A binder for this site on a bacterial FeoA family protein faces a mixed chemical problem. An exposed strand edge offers backbone hydrogen bonds, the helices beside it present aliphatic side chains, and charged residues lie around the rim. Any polar group buried on such a surface gives up its water and needs a new partner in return.

The target sequence is: MKSCTLYTASRKKRCILESIPDEKLLQSLGIRSGVELSIVSRQPFGGPVTIKLGDRCLAISKSIAEQISIREVG

The starting design, a 78-residue minibinder, is: SSPEEDYEIEFIYFDKDGKEIGVRKERRRARLSELLSEFSKEVFLPNVPKDTKYVLAKIRGKKDEVEYIIPAKNVKNN

Predicted structure:
Amino acid sequence: MKSCTLYTASRKKRCILESIPDEKLLQSLGIRSGVELSIVSRQPFGGPVTIKLGDRCLAISKSIAEQISIREVG
Amino acid sequence: SSPEEDYEIEFIYFDKDGKEIGVRKERRRARLSELLSEFSKEVFLPNVPKDTKYVLAKIRGKKDEVEYIIPAKNVKNN
């Protein structure tokens, strides 16, 4: 079991969202505790993290991704 | 490197309560990485609603669609 932020998560693993900032927009996009996602890509030098959440591809800024805790599956 | 593509971009403005308070549509010819880099740092948009907390950019190309959650601090009103 590893706990880390969405910004630091391993690309090779599926992840379960653990805690999210109290932002209504994130919840409306399906970013909430217990949801499974995968890391698609990360741009270097503080760039965004791109995730796949169901059939959606979302790019999340570093500042938001650092506030999201996840657990790796497996 | 990725070639430039024609993207349709829908910018949807949200307030702190998650209420949609505006929308803007643009077409841009760019590389996807250039758009993502711009949105992560500084993006200039006209007529940004005063109470905007986040901007959702829906970036639609030929083969995929990416949504970008842009905090208002990255948005500059021209």
């Amino acid at each position: 079991m590893k706990s880390c932020t969405l910004y630091t998560a391993s690309r090779k693993k599926r992840c379960i969202l653990e805690s999210i900032p109290d932002e209504k927009l994130l919840q409306s996009l399906g970013i909430r505790s217990g949801v499974e996602l995968s890391i698609v890509s990360r741009q270097p030098f503080g760039g965004p993290v791109t995730i796949k959440l169901g059939d959606r591809c979302l790019a999340i800024s570093k500042s938001i991704a650092e506030q999201i805790s996840i657990r790796e599956v497996g | 490197s990725s070639p430039e593509e024609d993207y349709e971009i829908e910018f949807i403005y949200f307030d702190k309560d998650g209420k949609e308070i505006g929308v803007r549509k643009e077409r841009r010819r760019a590389r996807l990485s250039e758009l993502l880099s711009e949105f992560s740092k500084e993006v200039f948009l006209p007529n940004v609603p005063k109470d905007t907390k986040y901007v959702l950019a829906k970036i639609r190309g030929k083969k995929d669609e990416v949504e970008y959650i842009i905090p208002a601090k990255n948005v500059k009103n021209n």

The binder's fifth strand pairs with the target's strand edge through the backbones of Glu67 and Ile69, while its Phe14, Tyr54, Leu56 and Ile69 side chains face the target's helices. All structures and outcomes here are computed rather than measured, with each effect drawn from a comparison of how the modelled interfaces score. Edits always name binder residues, and each variant is made from, and judged against, the best design so far.

## Variant 1: K16Y/L56I

Binder Lys16, in a loop, grazes target Lys24, and Leu56, on the fourth strand, rests against target Leu29. With tyrosine and isoleucine in their places, the variant is inferior by the score and is set aside. It yields no reliable bound structure, so contacts cannot explain the loss or assign it to either edit.

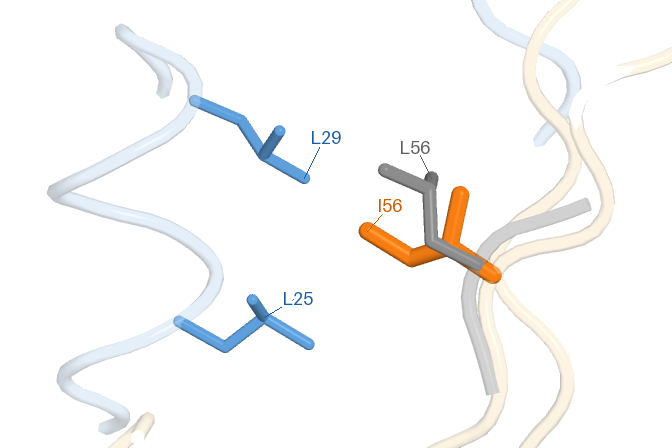
L56I beside target Leu25 and Leu29, with the old side chain in gray, the new one in orange and target residues in blue. The close-ups each come from a single predicted structure, whose polar contacts are dashed; the description keeps to bonds found in a majority of the models.

## Variant 2: Y68F

This edit removes the hydroxyl from Tyr68, a fifth-strand residue lying over target Pro48 and Ala59. Predicted affinity rises, and the edit is carried forward. Phe68 keeps those contacts and adds target Ser61. A plain aromatic ring probably suits this largely nonpolar patch because it has no hydroxyl to strip of water.

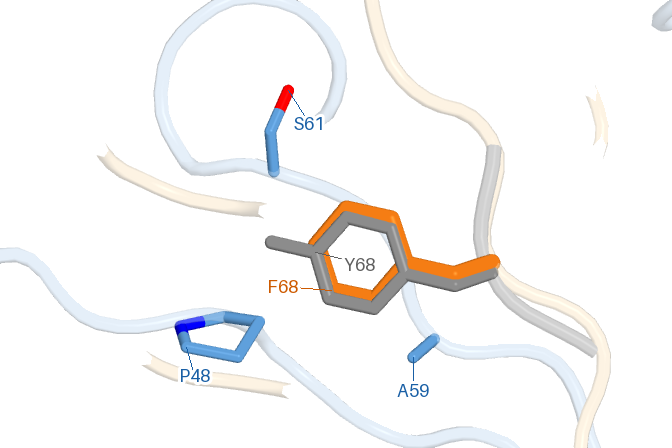
Y68F with target Pro48, Ala59 and Ser61.

## Variant 3: F14V/Y54F

Phe14, on the binder's first strand, touches target Leu25, and Tyr54, on the fourth, lies against target Glu23 and Leu25. Changing them to valine and phenylalanine is predicted to stabilize the complex greatly, and both edits are kept. Val14 still reaches Leu25 and Phe54 adds target Ile64, although binder Phe68 leaves target Ser61. The pair may fit more snugly around Leu25, but this variant cannot divide the credit.

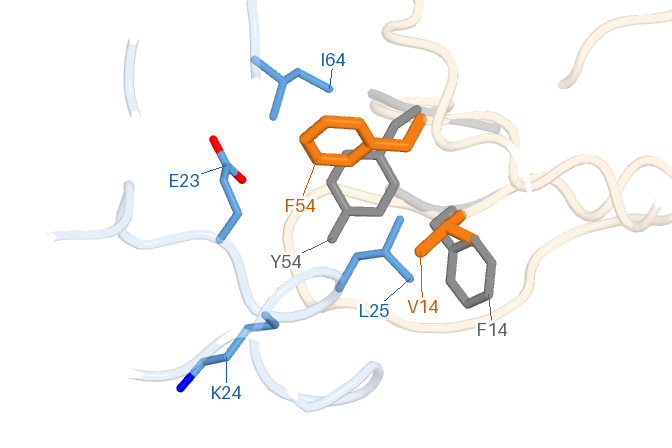
Y54F and F14V with target Glu23, Lys24, Leu25 and Ile64.

## Variant 4: F54Q/E67Y

Glutamine replaces Phe54, which covers target Glu23, Leu25 and Ile64. Tyrosine replaces Glu67, which forms a salt bridge with target Arg56, touches Leu58 and pairs with the backbone of Cys57 and Ala59. Predicted affinity falls sharply, and neither edit is retained. Gln54 meets only Leu25, while Tyr67 keeps its backbone pairing but merely leans on Arg56. Binder Ile69 also loses its hydrogen bond to target Ala59. Reduced nonpolar cover and weaker strand pairing could both contribute.

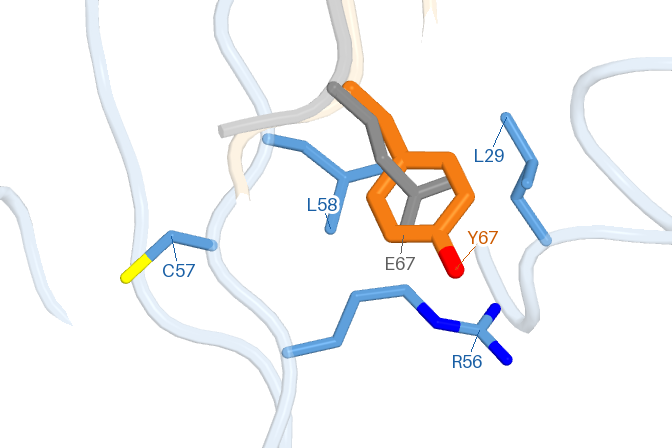
E67Y with target Leu29, Arg56, Cys57 and Leu58.

## Variant 5: I21L

Ile21, on the binder's second strand, has no lasting contact with the target. Exchanging it for its isomer leucine leaves predicted affinity essentially unchanged, and isoleucine stays. Leu21 does not engage the target either, which is consistent with the neutral result.

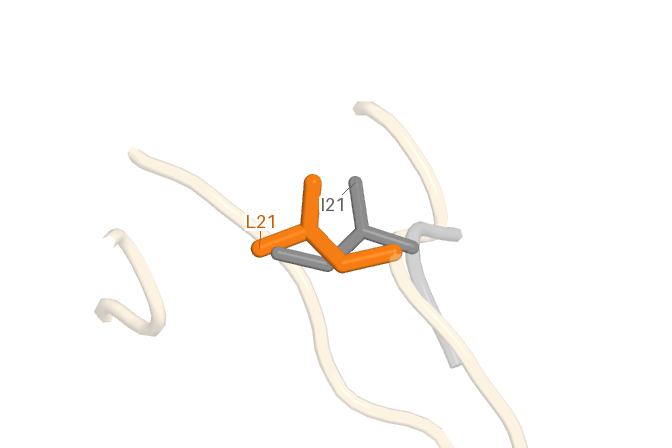
I21L, with no target residue near enough to draw.

## Variant 6: R24H/S37Q

Binder Arg24, on the second strand, makes no persistent target contact, and Ser37, in the helix, only brushes target Gln43. The variant carrying histidine and glutamine is superior by the score and becomes the best design so far. The new residues engage the target no more than the old ones, so the contacts leave this gain unexplained.

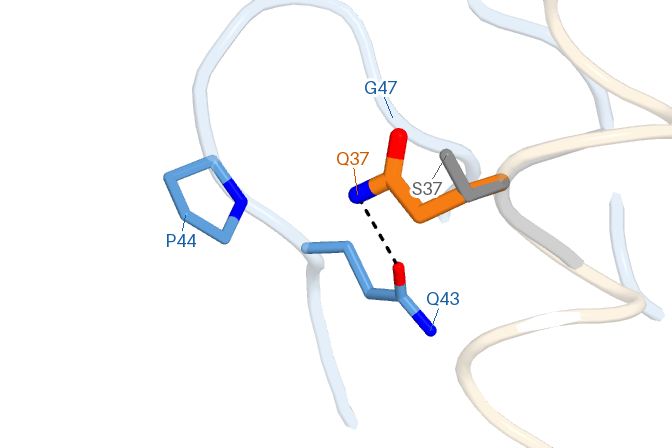
S37Q with target Gln43, Pro44 and Gly47.

## Variant 7: K16A/F54Y

Alanine replaces Lys16, which skims target Glu23 and Lys24, and a hydroxyl returns to Phe54, set against target Glu23, Leu25 and Ile64. Together the edits are predicted to destabilize the complex severely and are discarded. Tyr54 keeps the ring's contacts and hydrogen-bonds to Glu23, Ala16 grazes only Lys24, and binder Ile69 loses target Leu26. The new bond may not repay the cost of desolvating its partners, though removing the lysine's charge could also matter.

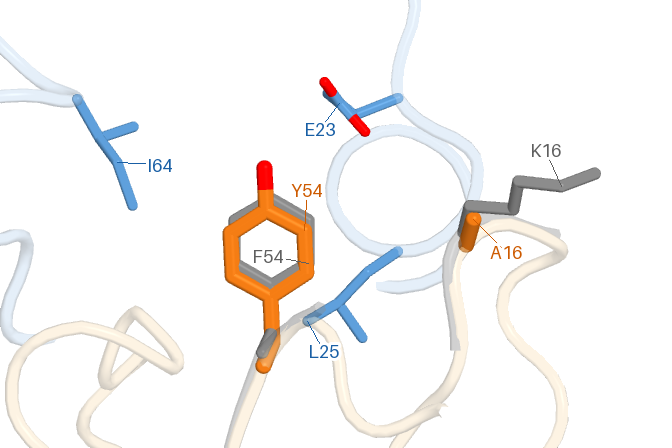
F54Y and K16A with target Glu23, Leu25 and Ile64.

## Variant 8: V14E

Here glutamate takes the place of Val14, which sits against target Leu25. The result is far inferior by the score, so valine remains. Glu14 hardly reaches the leucine, presumably because a carboxylate is better off in water than against hydrocarbon.

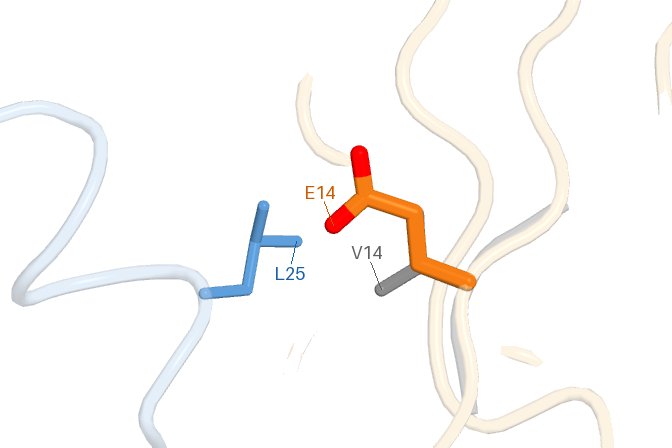
V14E beside target Leu25.

## Variant 9: E67P

Proline replaces Glu67, the binder's backbone partner for target Cys57 and Ala59 and its charge partner for Arg56. Predicted affinity falls steeply, and the edit is dropped. Pro67 holds on to target Leu58 and Ala59 but loses the salt bridge and the Cys57 hydrogen bond. Binder Leu56 and Ile69 also part from target Leu29 and Leu26, respectively, and new bonds to target Ser61 do not compensate. Lacking an amide hydrogen, proline probably interrupts the strand pairing.

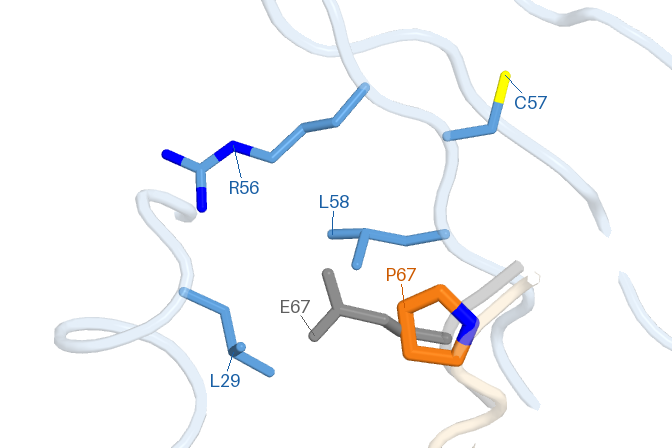
E67P with target Leu29, Arg56, Cys57 and Leu58.

## Variant 10: V14F

Binder Val14, in contact with target Leu25, reverts to the original phenylalanine. This variant is inferior by the score and is not kept. Phe14 still meets Leu25, and binder Pro71 gains target Ile64, so lost contacts are not the explanation. The compact valine may simply fit better, which suggests that it contributes to the gain in variant 3.

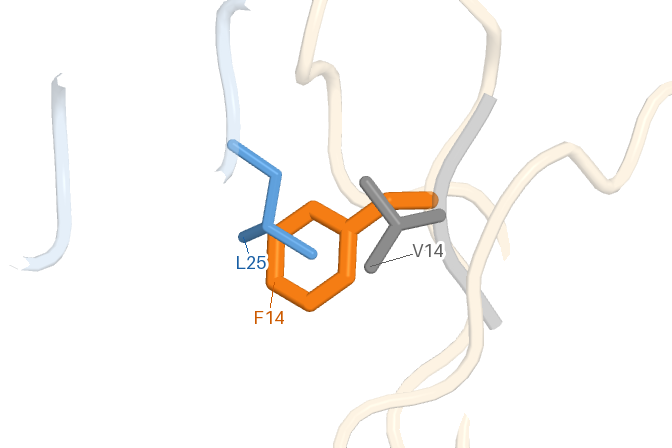
V14F beside target Leu25.

## Variant 11: V43I

Val43, on the binder's third strand and without a stable target contact, grows by one carbon. The edit is predicted to stabilize the complex and is adopted. Ile43 makes no steady contact itself, but binder Phe68 regains target Ser61, and the backbone of binder Ile69 now hydrogen-bonds to that serine. The effect is probably indirect, with altered packing inside the binder helping to extend the strand pairing.

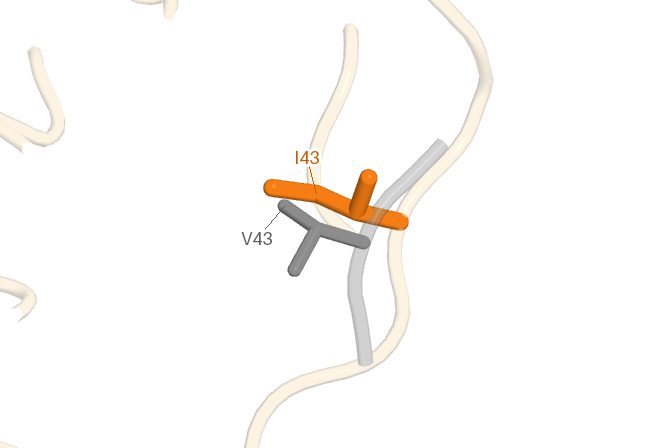
V43I, with no target residue close enough to show.

## Variant 12: I69F

Phenylalanine replaces Ile69, whose side chain nestles among target Leu26, Leu29 and Ile64 while its backbone pairs with Ala59 and Ser61. A large fall in predicted affinity follows, and isoleucine is retained. Phe69 touches the same nonpolar residues but loses the bonds to Ser61. Binder Lys53 also gives up a salt bridge to target Glu23, and binder Phe54 leaves Ile64. The ring appears too bulky, wedging neighbouring contacts apart.

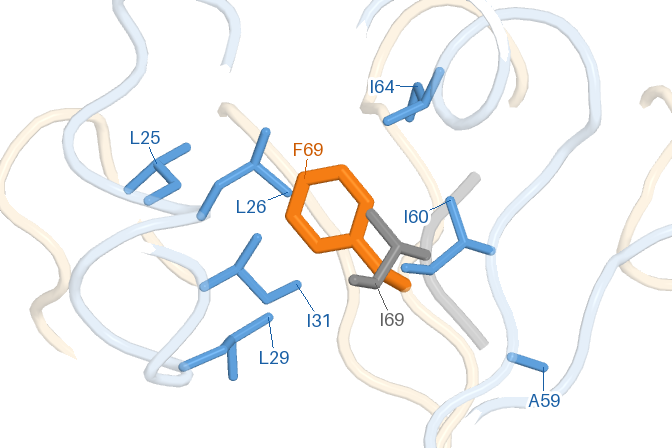
I69F amid target residues including Leu26, Leu29, Ala59 and Ile64.

## Variant 13: L36M

Leu36, in the binder's helix, rests on target Gln43 and here becomes methionine. Predicted affinity falls, so leucine stays. Met36 keeps Gln43 and additionally reaches target Pro48 and Ala59, so the contacts do not account for the decline. One possible cost is that of immobilizing a more flexible side chain.

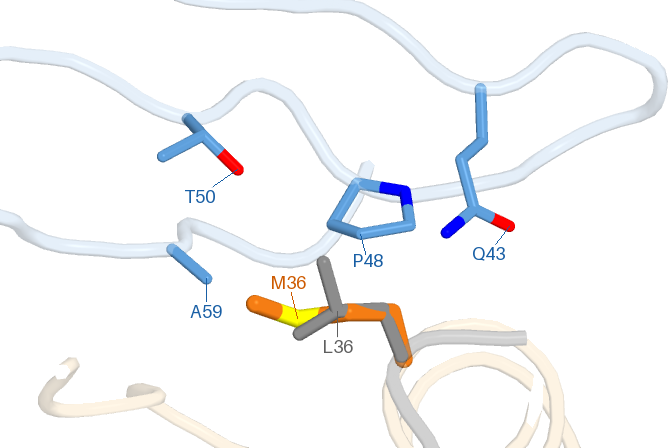
L36M with target Gln43, Pro48, Thr50 and Ala59.

## Variant 14: F54M/F68V

Two binder rings are replaced at once: Phe54, against target Glu23, Leu25 and Ile64, and Phe68, over target Pro48, Ala59 and Ser61. By the score the variant is much inferior, and both rings are retained. Met54 misses Ile64, and Val68 touches only Ala59. Each seems to cover less of the target than phenylalanine, though their shares of the loss cannot be separated.

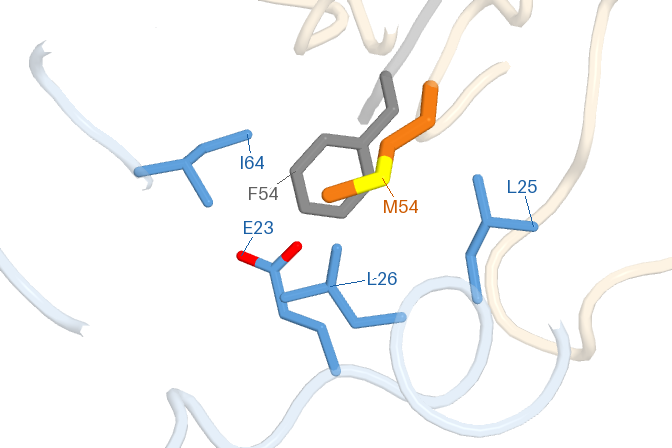
F54M with target Glu23, Leu25, Leu26 and Ile64.

## Variant 15: F68Q

Phe68 now changes alone, putting a polar amide where the ring spans target Pro48, Ala59 and Ser61. This is predicted to destabilize the complex and is not carried forward. Gln68 keeps only Ala59, binder Ile69 loses its bonds to Ser61, and binder Leu36 leaves target Gln43. The ring probably both covers the patch and steadies the adjacent strand pairing.

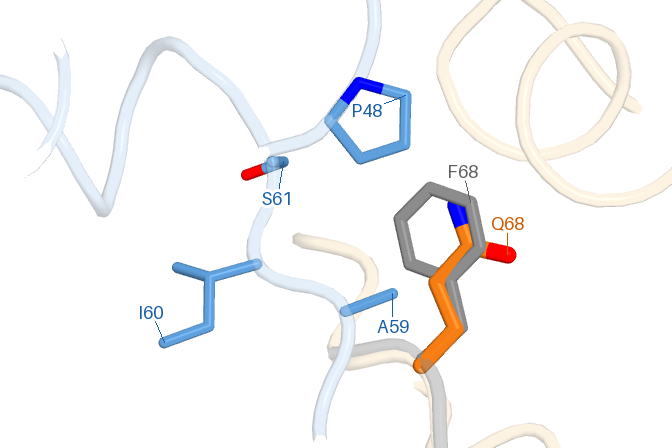
F68Q with target Pro48, Ala59, Ile60 and Ser61.

## Variant 16: E67D

Aspartate preserves the charge of Glu67 but shortens the side chain that reaches target Arg56 and Leu58. The two designs are about level by the score, and glutamate is kept. Asp67 loses those side-chain contacts yet remains paired with target Cys57 and Ala59. Read alongside E67P, this suggests that the backbone matters more here than the salt bridge.

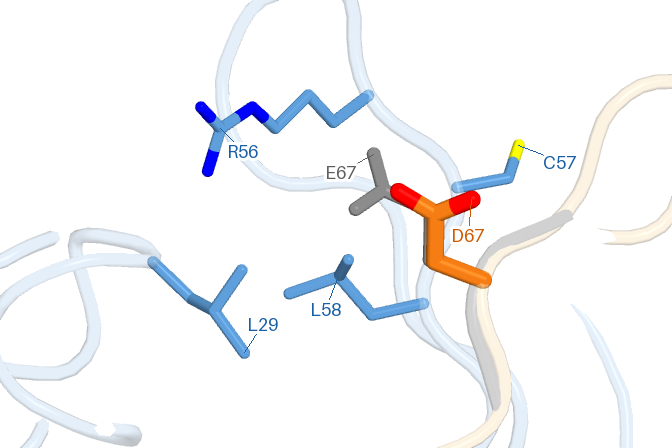
E67D with target Leu29, Arg56, Cys57 and Leu58.

## Variant 17: L36V/S40G

Both edits trim the binder's helix, where Leu36 contacts target Gln43 and Ser40 skims target Gly46, Gly47 and Pro48. Predicted affinity falls, and the pair is set aside. Val36 only brushes target Gln43, Pro48 and Thr50, and Gly40 grazes Pro48. Looser packing, the low helix propensity of both new residues, or a combination may be responsible.

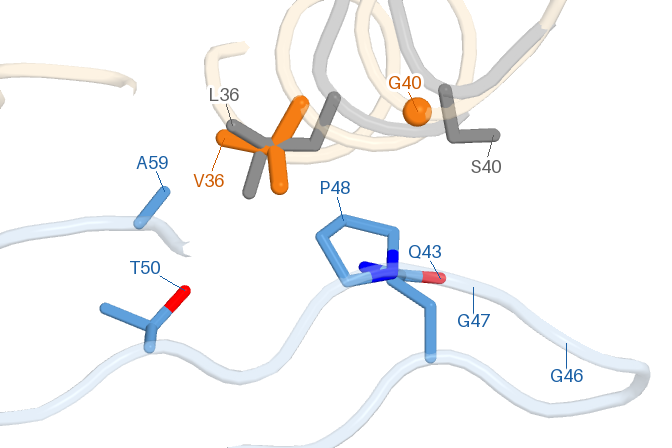
L36V and S40G with target residues including Gln43, Gly47, Pro48 and Thr50.

## Variant 18: S33T/V66W

Threonine replaces Ser33, a helix residue lightly touching target Gln43, and tryptophan replaces Val66, a fifth-strand residue against target Cys57 and Ala59. The combination is predicted to destabilize the complex strongly and is rejected. Thr33 behaves much like serine, whereas Trp66 keeps Cys57 and trades Ala59 for target Thr50 and Leu58. Crowding beside the paired strands is a plausible cause, although neither edit is tested alone.

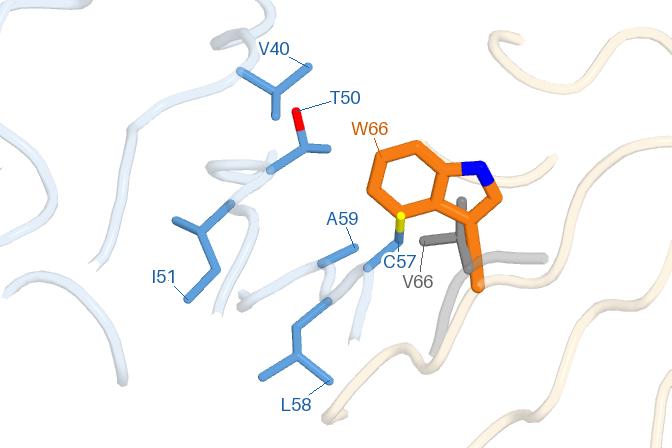
V66W with target residues including Thr50, Cys57, Leu58 and Ala59.

## Variant 19: I70N/K73R

Binder Ile70, on the fifth strand, has marginal contact with target Ser61, as does Lys73, in the following loop, with target Ser63. With asparagine and arginine installed, predicted affinity falls greatly, and neither is kept. Asn70 grazes target Ser61 and Ile64, and Arg73 hydrogen-bonds to Ser63, but binder Val66 and Ile69 lose target Cys57 and Leu26, respectively. Asparagine favors strands less than isoleucine and may unsettle this one, though arginine's part is unresolved.

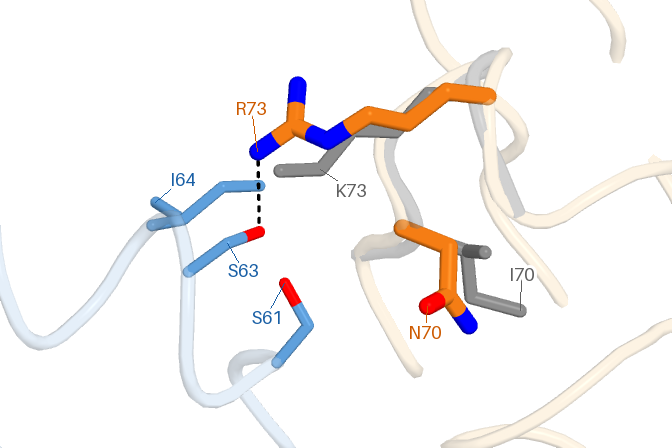
I70N and K73R with target Ser61, Ser63 and Ile64.

## The resulting design and its interface

The best design overall is variant 11, which combines F14V/R24H/S37Q/V43I/Y54F/Y68F. It is far superior to the start by the score, and its interface is predicted with confidence.

Its sequence is: SSPEEDYEIEFIYVDKDGKEIGVHKERRRARLSELLQEFSKEIFLPNVPKDTKFVLAKIRGKKDEVEFIIPAKNVKNN

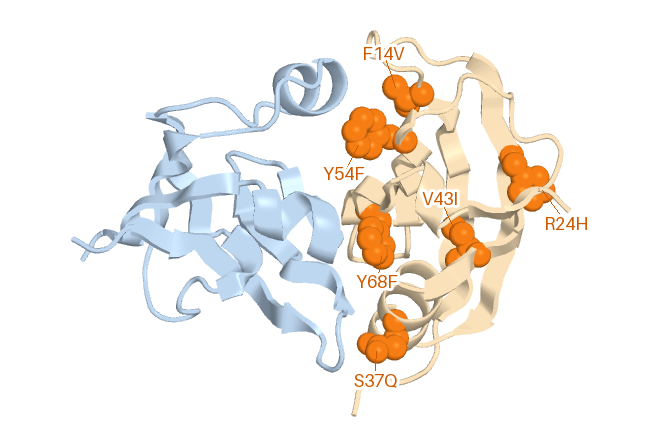
The final complex, with the target in pale blue, the binder in pale orange and side chains that differ from the start as orange spheres.

The predictions favor a binder whose fifth strand pairs without interruption with target Cys57, Ala59 and Ser61 through positions 67 and 69. Position 67 appears to need a free backbone amide more than a salt bridge, since glutamate and aspartate serve about equally.

Around that strand, they favor nonpolar side chains of matched size. Isoleucine at binder position 69 suits target Leu26, Leu29 and Ile64, and phenylalanine at 68 covers target Pro48 and Ala59. Phenylalanine at 54 with a compact valine at 14 suits target Leu25. Binder Leu36, Leu56 and Val66 complete the packing, while positions outside the interface, such as 43, can help indirectly.

The predictions disfavor proline in the paired strand, charge at 14, polar groups at 68 and probably 54, and aromatic bulk at 14, 69 and possibly 66. An added hydrogen bond or contact at the rim is no assurance of higher predicted affinity, particularly when the central packing loosens with it.